# Shaping a nanobody against a bacterial oxidoreductase domain

A glutamate projects from a helix, right beside a methionine, offering a charged tip next to a greasy surface. It marks our site on the target, a bacterial oxidoreductase molybdopterin-binding domain-containing protein. All structures and outcomes here are computed by a predictive model, with nothing measured in an assay.

Target: MNPIVKTPNLDRKPSSLRYYQEGPPKSVDLNTWRLSVTGLVDKKLSFTYQDLLEMPQIEESRRMVCVCNWSIRRTWKGVLLSNIIEMAGVSHPEKYYLKQTSIGTKEKGVYESTIPLGDALSRRALIVHSVDGEPLPMEQGYPVRLFDFGLYGYKNVKGLAQLEVTEEYQIGEWERRAGYDINGIVRPKKYWIVDLKKWRFVEKPGEVTEF

Starting nanobody: QVQLQESGGGLVMTGGSLRLSCAVSGRTRGIFSMAWFRQAPGKEREFVSGMYWIIGDTYSADSVKDRFTISRDKTKNTVYLQMNSLKPEDTAVYYCAAATTSGDGRNTRVSDYDYWGQGTQVTVSS

A model of the two together, with the target as the first chain:
Amino acid sequence: MNPIVKTPNLDRKPSSLRYYQEGPPKSVDLNTWRLSVTGLVDKKLSFTYQDLLEMPQIEESRRMVCVCNWSIRRTWKGVLLSNIIEMAGVSHPEKYYLKQTSIGTKEKGVYESTIPLGDALSRRALIVHSVDGEPLPMEQGYPVRLFDFGLYGYKNVKGLAQLEVTEEYQIGEWERRAGYDINGIVRPKKYWIVDLKKWRFVEKPGEVTEF
Amino acid sequence: QVQLQESGGGLVMTGGSLRLSCAVSGRTRGIFSMAWFRQAPGKEREFVSGMYWIIGDTYSADSVKDRFTISRDKTKNTVYLQMNSLKPEDTAVYYCAAATTSGDGRNTRVSDYDYWGQGTQVTVSS
């Protein structure tokens, strides 16, 4: 099977409880959608979806890990966050945080998550538009999703609309509501490996590269 | 693979102006930045002016920033270098270059660029 593999219990949950609390927006109009880059930058930027498709593309097999103790390796395609940050102009990115903001819905507003910028750059974080050769499904973050693969999925905003470089680390919705760790670094423990259909213990914190 | 072809070089008097062109062809999707470099006789190739391809923003060496302007015509896949207030020290072979990755900081080093044109001679006489 080459398509996106569903996780256990996925049919019982909305496609993502962490995406707008009640699921993704009904639709996204790519003609009006933009990814903005703001905050402590030399130049504020605004990218169309087509702009992102025309930038240098990275296509890599990498493992996404959920704080719900499952993981999946997929081939992700997108643009390097470092390319976007370079164009915006950020001196000393290790001093700053990256605040992500989703498209949102009229009913529930936006979802926000803050991550350390320097660490995201060093881990080659991606602004992903495609998975396994297809555009992201709506429930997985269409039109784009940021991935820092060293962090749990709740730190990686779906339906991304804004990146803000900031001095301030903001505690996110899931950290407050569910008590999730504010750092969100993938912890050494046992995970269900969806693509291998077995449990494995992950020995090191951060991005899982062993399998 | 990207192919780059410069044109527009020639002889010009001090204080004059000249516009260089770089035709960009082949596989042009995925260009991160374009730049002009120059090499005077007996010197190493040096950065002149660059542009982030998608957003169009430009940056230039301090020695030329008030006199030279990089620009593009995306419909013709052409990059330009407008050179004004030319000086004898601007005499060099000018090269167009394309990068498909970002370097360490802005792409201003020869090693940051993957594709190069053959060059066009600019001679500024007194």
């Amino acid at each position: 099977m080459n398509p996106i593999v569903k996780t256990p219990n996925l049919d019982r949950k909305p496609s993502s409880l962490r995406y707008y609390q009640e699921g993704p927006p009904k639709s996204v109009d790519l003609n009006t959608w933009r990814l903005s880059v703001t905050g402590l930058v030399d130049k504020k930027l605004s990218f169309t979806y087509q702009d992102l498709l025309e930038m240098p593309q990275i296509e890599e097999s990498r493992r996404m890990v959920c704080v719900c103790n499952w993981s999946i390796r997929r081939t992700w395609k997108g643009v390097l966050l470092s390319n976007i940050i370079e164009m915006a102009g950020v001196s000393h990115p290790e001093k700053y945080y990256l605040k992500q903001t989703s498209i949102g819905t009229k009913e529930k507003g936006v979802y926000e998550s803050t991550i350390p910028l320097g660490d995201a750059l060093s881990r080659r974080a991606l602004i992903v538009h495609s998975v396994d050769g297809e555009p992201l499904p709506m429930e997985q973050g269409y039109p784009v999703r940021l991935f820092d693969f060293g962090l749990y999925g709740y730190k990686n905003v779906k339906g991304l609309a804004q990146l803000e470089v900031t001095e301030e680390y903001q505690i996110g919705e899931w950290e407050r509501r569910a008590g999730y760790d504010i750092n969100g670094i993938v912890r050494p423990k046992k995970y269900w490996i969806v693509d291998l259909k077995k449990w494995r213990f992950v020995e090191k914190p951060g991005e899982v590269t062993e399998f | 693979q990207v192919q780059l072809q410069e044109s527009g070089g020639g002889l010009v008097m001090t204080g004059g102006s000249l516009r260089l062109s770089c035709a960009v062809s082949g596989r042009t999707r995925g260009i991160f930045s374009m730049a002009w470099f120059r090499q005077a006789p007996g010197k190493e190739r040096e950065f002149v002016s660059g542009m982030y391809w998608i957003i169009g923003d430009t940056y230039s060496a301090d020695s030329v920033k008030d006199r030279f302007t990089i620009s593009r015509d995306k419909t013709k896949n052409t990059v330009y270098l407008q050179m004004n207030s030319l000086k004898p020290e601007d005499t060099a072979v000018y090269y167009c270059a394309a990068a498909t990755t970002s370097g360490d900081g802005r792409n201003t080093r020869v090693s940051d660029y993957d594709y190069w044109g053959q060059g066009t001679q600019v001679t500024v006489s007194s």

Numbering runs sequentially along each chain, without an antibody scheme. The glutamate is the target's E86, on a helix with N83 and M87. Nearby lie helical D51 and E54, strand residues L45 and F47, and loop residues K43 and P56. The binder meets this surface with all three of its CDR loops. Each mutant is made from the best design so far and compared with it.

## 1. R29S

What happens when a CDR1 arginine shrinks to serine?

Prediction: The modelled interface is essentially unchanged. The binder's R29 hydrogen-bonds to the backbone of the target's L53, whereas serine only grazes L53 and E54. That bond appears dispensable, and the starting design stays.

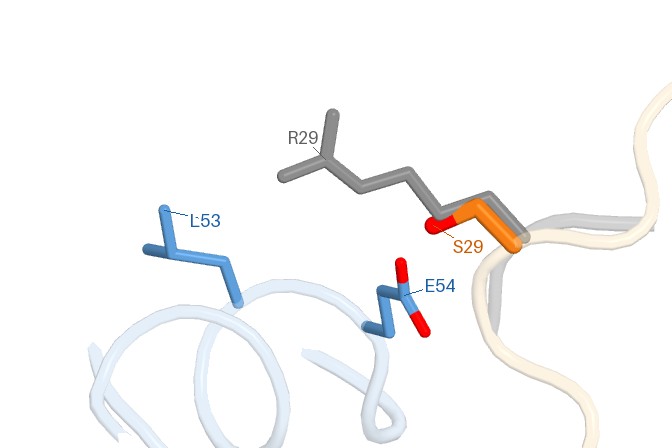
R29S beside the target's L53 and E54, with the old side chain gray, the new one orange and target residues blue. Each close-up shows one of several predicted models, with close polar atoms joined by dashes; only those that persist from model to model count as bonds in the text.

## 2. R29S+S102G

What if that swap comes with a glycine in CDR3?

Prediction: Again the modelled interface holds level. S29 just brushes the target's E54. G102 uses its backbone to keep the hydrogen bond that serine makes to the target's N83, and the binder's G103 gains a backbone bond to E86. Meanwhile, the binder's I54 leaves the target's F47. Neither swap is kept.

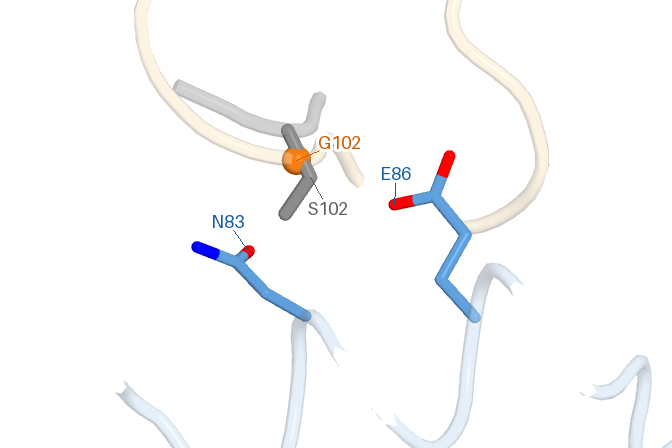
S102G near the target's N83 and E86.

## 3. G103E

How does glutamate fare in place of a CDR3 glycine?

Prediction: The modelled interface deteriorates. Neither residue touches the target steadily, so contacts do not explain this. Lost flexibility, or extra negative charge near an acidic site, may be responsible.

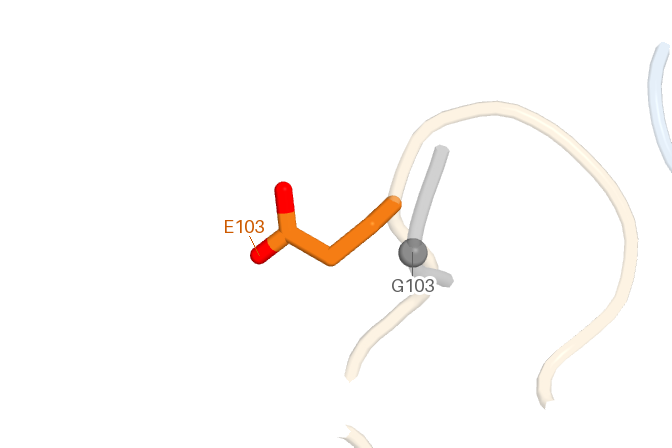
G103E, with no target residue close enough to draw.

## 4. D104R

What does reversing the next residue's charge do?

Prediction: The modelled interface improves, and D104R is carried forward. Neither aspartate nor arginine makes a lasting target contact. A more positive loop may suit the site's acidic residues from a distance, but that is an inference.

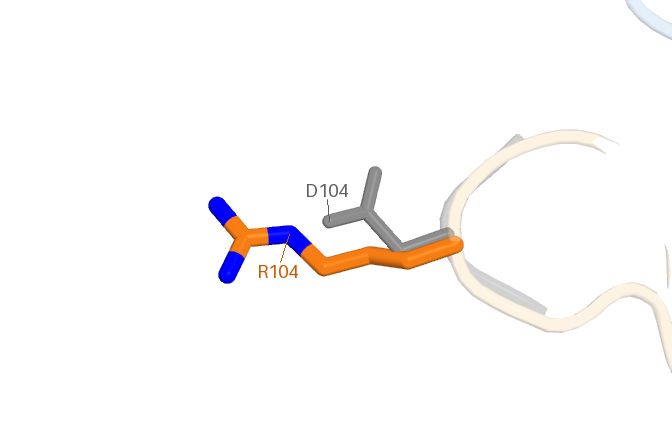
D104R, with no target residue near enough to show.

## 5. G30Y

What follows when a CDR1 glycine becomes tyrosine?

Prediction: The modelled interface deteriorates sharply. The binder's G30 forms a backbone-to-backbone hydrogen bond with the target's E54, while the mutant cannot be placed reliably. Such a close approach probably leaves little room for a ring.

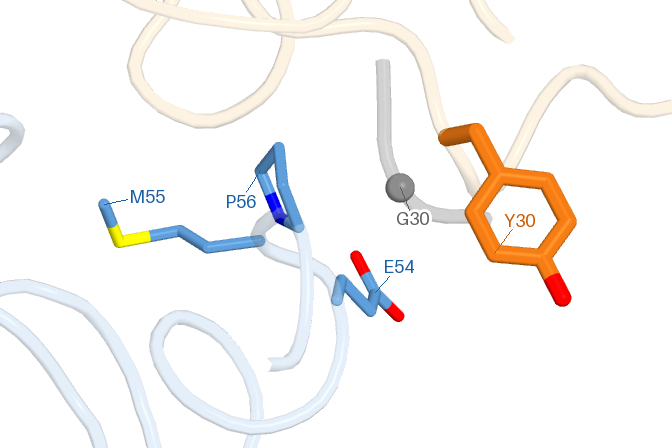
G30Y beside the target's E54, M55 and P56.

## 6. I54V+R106K

How do conservative swaps in CDR2 and CDR3 combine?

Prediction: They leave the modelled interface much as it is. The binder's I54 rests against the target's F47, D51, E54 and M55; the shorter valine loses only F47. K106 preserves arginine's backbone hydrogen bond to E86, which needs no particular side chain. The pair is tolerated but not adopted.

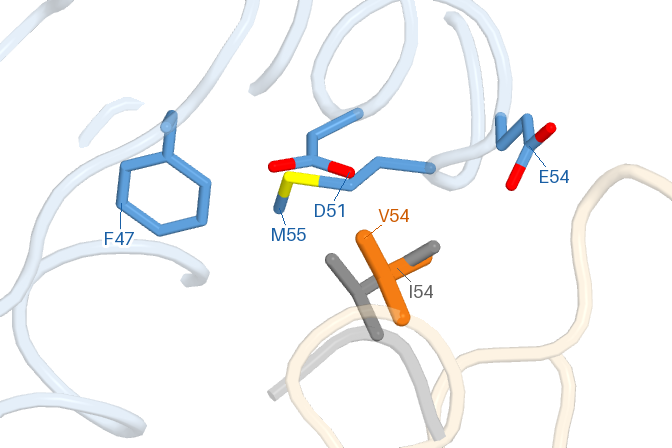
I54V among the target's F47, D51, E54 and M55.

## 7. S102G

What does this CDR3 swap do alone, with R104 now present?

Prediction: The modelled interface improves, so S102G joins D104R. In this background, serine and glycine both merely skim the target's N83 and E86, and the binder's R106 actually loses its backbone bond to E86. Contacts offer no explanation, though glycine may help the loop settle. The difference from mutant 2 could reflect either R104 or the absence of R29S.

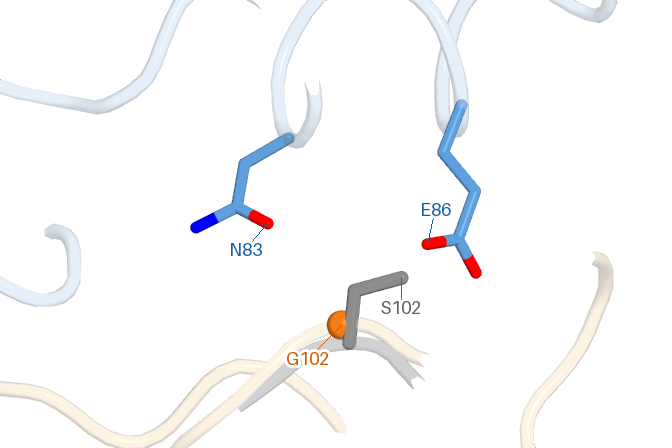
S102G alongside the target's N83 and E86.

## 8. Y52F

What comes of removing a hydroxyl from CDR2?

Prediction: The modelled interface deteriorates. The binder's Y52 lies against the target's E86 and M87 and hydrogen-bonds to E86. Phenylalanine keeps the packing but loses the bond, which points to the hydroxyl as a useful partner for the carboxylate.

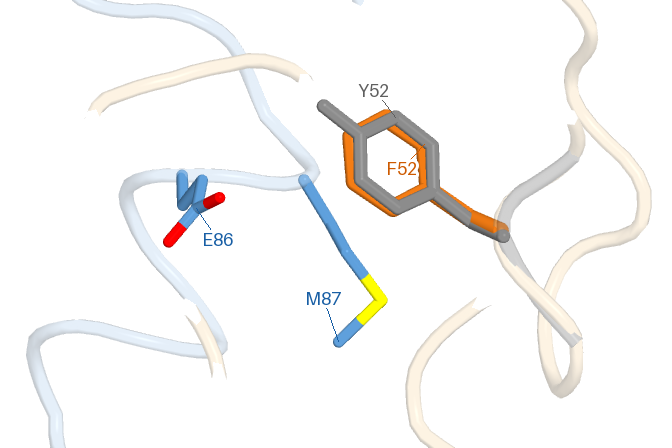
Y52F against the target's E86 and M87.

## 9. G30N+G103L

What if glycines in CDR1 and CDR3 both acquire side chains?

Prediction: A large deterioration of the modelled interface follows. Beforehand, G30 bonds to the backbone of the target's E54 and G103 lightly touches E86; afterwards, the model finds no dependable arrangement. Either swap could crowd or stiffen its loop, and this mutant cannot separate them.

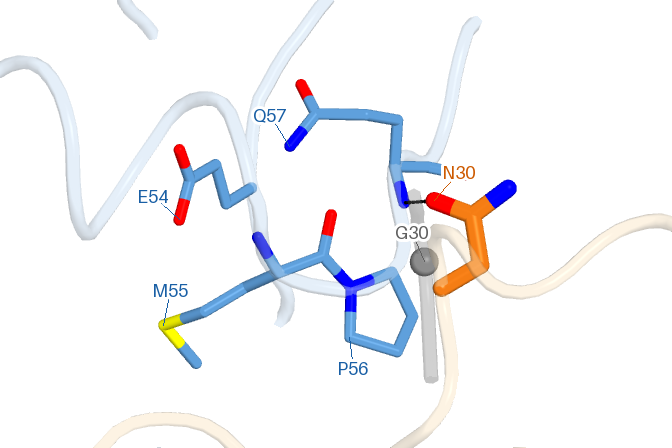
G30N near the target's E54, M55, P56 and Q57.

## 10. Y52D

How does aspartate do in place of the CDR2 tyrosine?

Prediction: The modelled interface deteriorates severely, and the binder's position becomes uncertain. Aspartate lacks the ring that covers the target's M87, and it would offer E86 a like charge where tyrosine donates a hydrogen bond. Both plausibly contribute.

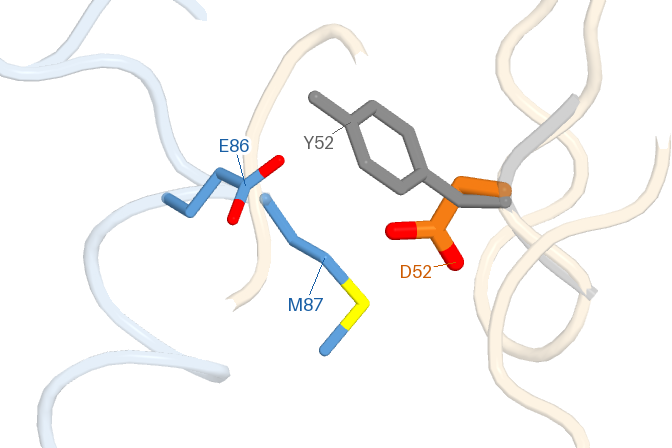
Y52D laid onto the earlier design's pose, with the target's E86 and M87.

## 11. I31R+D57Y

What happens when CDR1 gains a charge and CDR2 loses one?

Prediction: The modelled interface deteriorates greatly. The binder's I31 only brushes the target's E54 and P56, while D57 nestles against K43 in a salt bridge. The mutant has no trustworthy placement. Tyrosine cannot supply that ion pair, but arginine could also disturb CDR1, so the cause remains open.

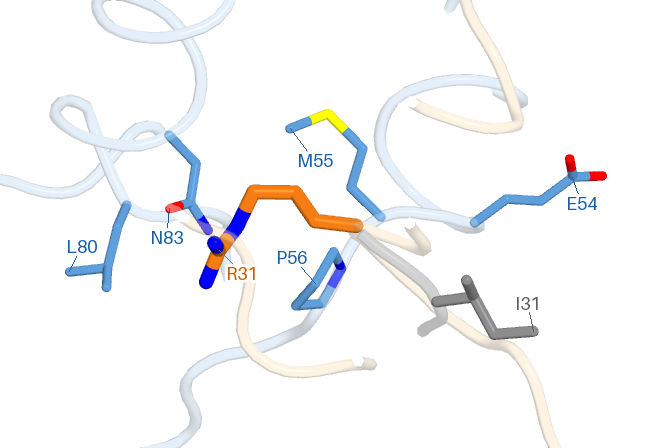
I31R laid onto the earlier design's pose, near the target's E54, M55, P56, L80 and N83.

## 12. G30L

What does leucine do at position 30?

Prediction: It makes the modelled interface deteriorate steeply. The backbone bond to the target's E54 disappears, leaving a glancing touch on P56. The binder's F32 loses P56, its I55 loses L45, and its I54 trades F47 for M87. One added side chain seems to shift both CDR1 and CDR2.

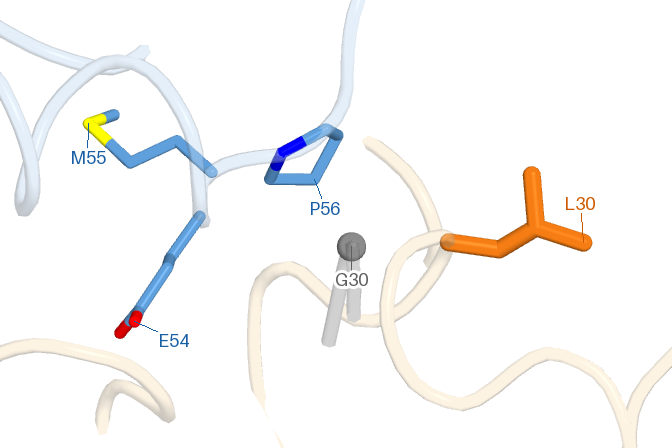
G30L next to the target's E54, M55 and P56.

## 13. R29K+R106K

What if arginines in CDR1 and CDR3 both become lysine?

Prediction: The modelled interface improves, and both swaps are carried forward. K29 settles against the target's E54, which R29 by now only grazes, bringing a flexible, positive side chain alongside an acid. Position 106 touches E86 faintly before and after. The contacts hint at K29, but neither swap is tested alone.

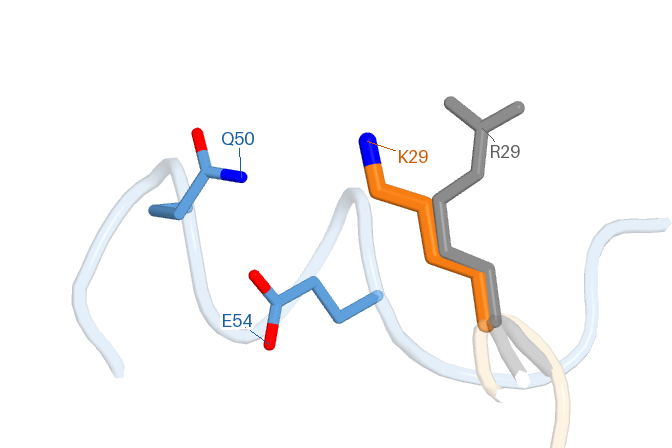
R29K near the target's Q50 and E54.

## 14. I31F

How does an aromatic ring fare at position 31 of CDR1?

Prediction: The modelled interface deteriorates. Like isoleucine, phenylalanine only skims the target's E54 and P56, although the binder's framework residue K74 gains a salt bridge to E54. These contacts leave the decline unexplained; perhaps the ring alters the loop's shape.

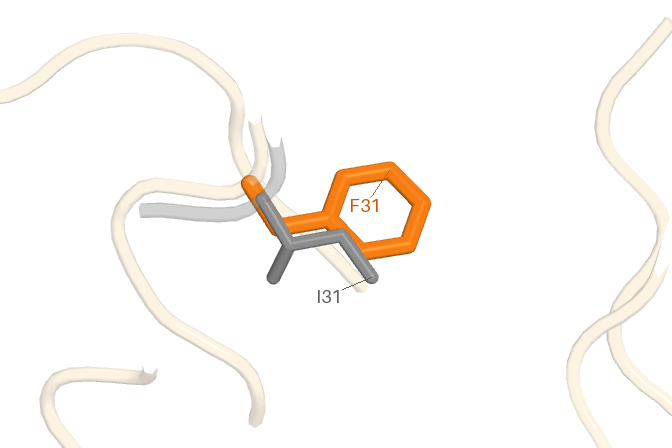
I31F, with no target residue within drawing range.

## 15. I54D+I55P

What if the adjacent CDR2 isoleucines become aspartate and proline?

Prediction: The modelled interface deteriorates drastically, with no reliable docking. The binder's I54 and I55 together cover the target's hydrophobic L45, F47, M55 and M87. Aspartate would put a charge there, close to the acidic D51 and E54, while proline restricts the backbone. Either could be disruptive.

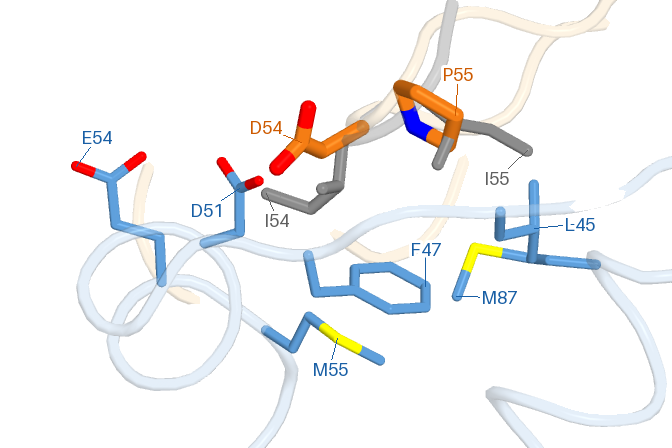
I54D+I55P laid onto the earlier design's pose, with the target's L45, F47, D51, E54, M55 and M87.

## 16. G30N

What does asparagine at position 30 do by itself?

Prediction: The modelled interface deteriorates. N30 loses the backbone bond to the target's E54 and just reaches P56, while the binder's I54 slides from F47 and E54 toward M87. The decline is milder than with leucine or tyrosine, yet all three suggest that this spot suits glycine's tiny size or backbone freedom.

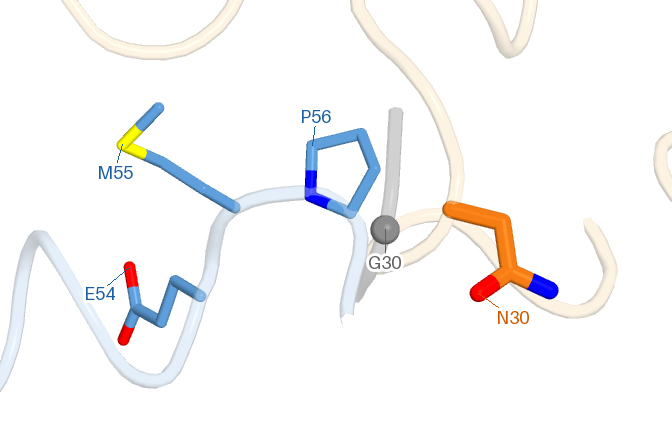
G30N by the target's E54, M55 and P56.

## 17. G103Y

How is tyrosine received at position 103 of CDR3?

Prediction: The modelled interface deteriorates markedly. In the best design so far, G103 hydrogen-bonds through its backbone to the target's N83 and E86. Tyrosine keeps only a light touch on E86, and a new backbone bond from the binder's G105 to E86 does not compensate. As with glutamate, a side chain here probably limits the shapes the loop can take.

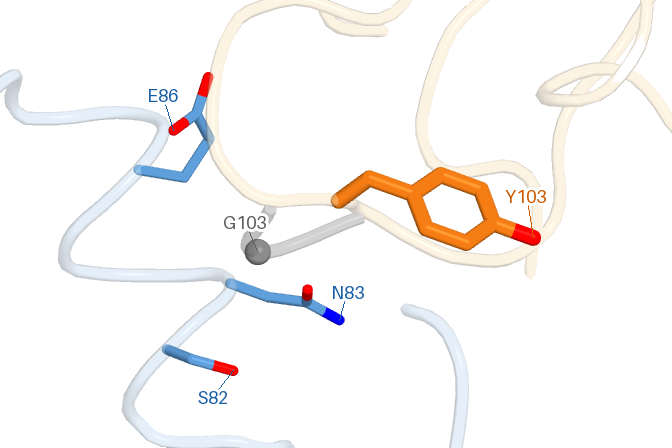
G103Y near the target's S82, N83 and E86.

## 18. Y52R+D57L

What happens when CDR2 takes an arginine and a leucine?

Prediction: The modelled interface deteriorates heavily, and the model cannot settle on a placement. Arginine might pair with the target's E86, but it gives up tyrosine's ring against M87. Leucine removes the salt bridge to K43. Their separate effects are unknown.

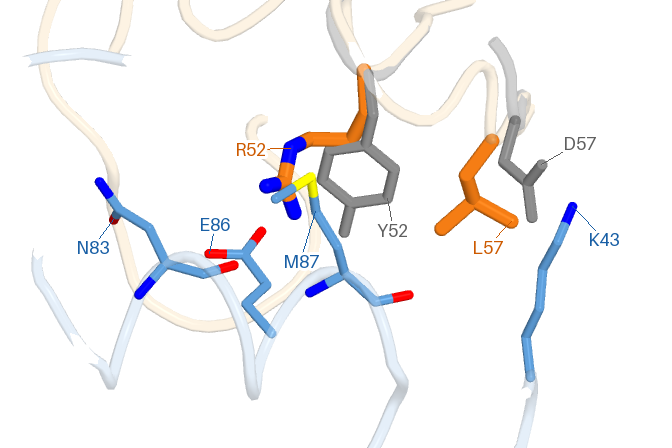
Y52R+D57L laid onto the earlier design's pose, with the target's K43, N83, E86 and M87.

## What this target wants

The best design overall is mutant 13, carrying R29K+S102G+D104R+R106K. Its modelled interface is confidently placed and greatly improved over the start.

Final nanobody: QVQLQESGGGLVMTGGSLRLSCAVSGRTKGIFSMAWFRQAPGKEREFVSGMYWIIGDTYSADSVKDRFTISRDKTKNTVYLQMNSLKPEDTAVYYCAAATTGGRGKNTRVSDYDYWGQGTQVTVSS

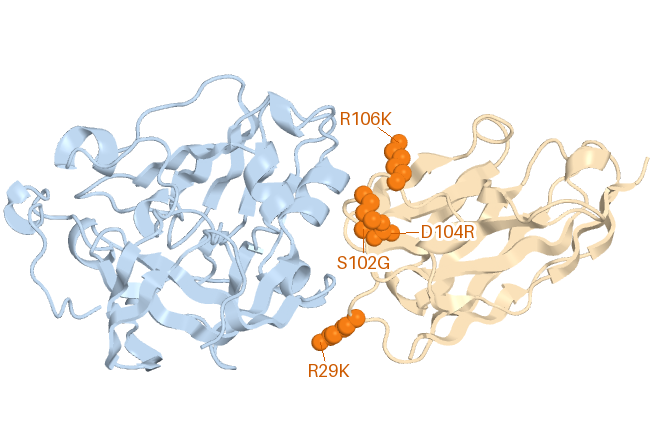
The final complex, with the target pale blue, the binder pale orange and side chains that differ from the start as orange spheres.

The predictions favor glycine at binder positions 30 and 103, where backbone bonds reach the target's E54, N83 and E86. They favor tyrosine at 52, with its hydroxyl on E86 and its ring against M87. Hydrophobic side chains at 54 and 55 cover the patch around the target's F47, and the binder's F32 spans P56 and the E86 helix, though it is never varied. The binder's D57 complements the target's K43, but its value is never isolated.

Around this core, the predicted gains come from arginine at 104, glycine at 102, and lysines at 29 and 106 together. The predictions argue against side chains at 30 or 103, a ring at 31, losing the hydroxyl or ring at 52, and the aspartate-proline pair at 54 and 55.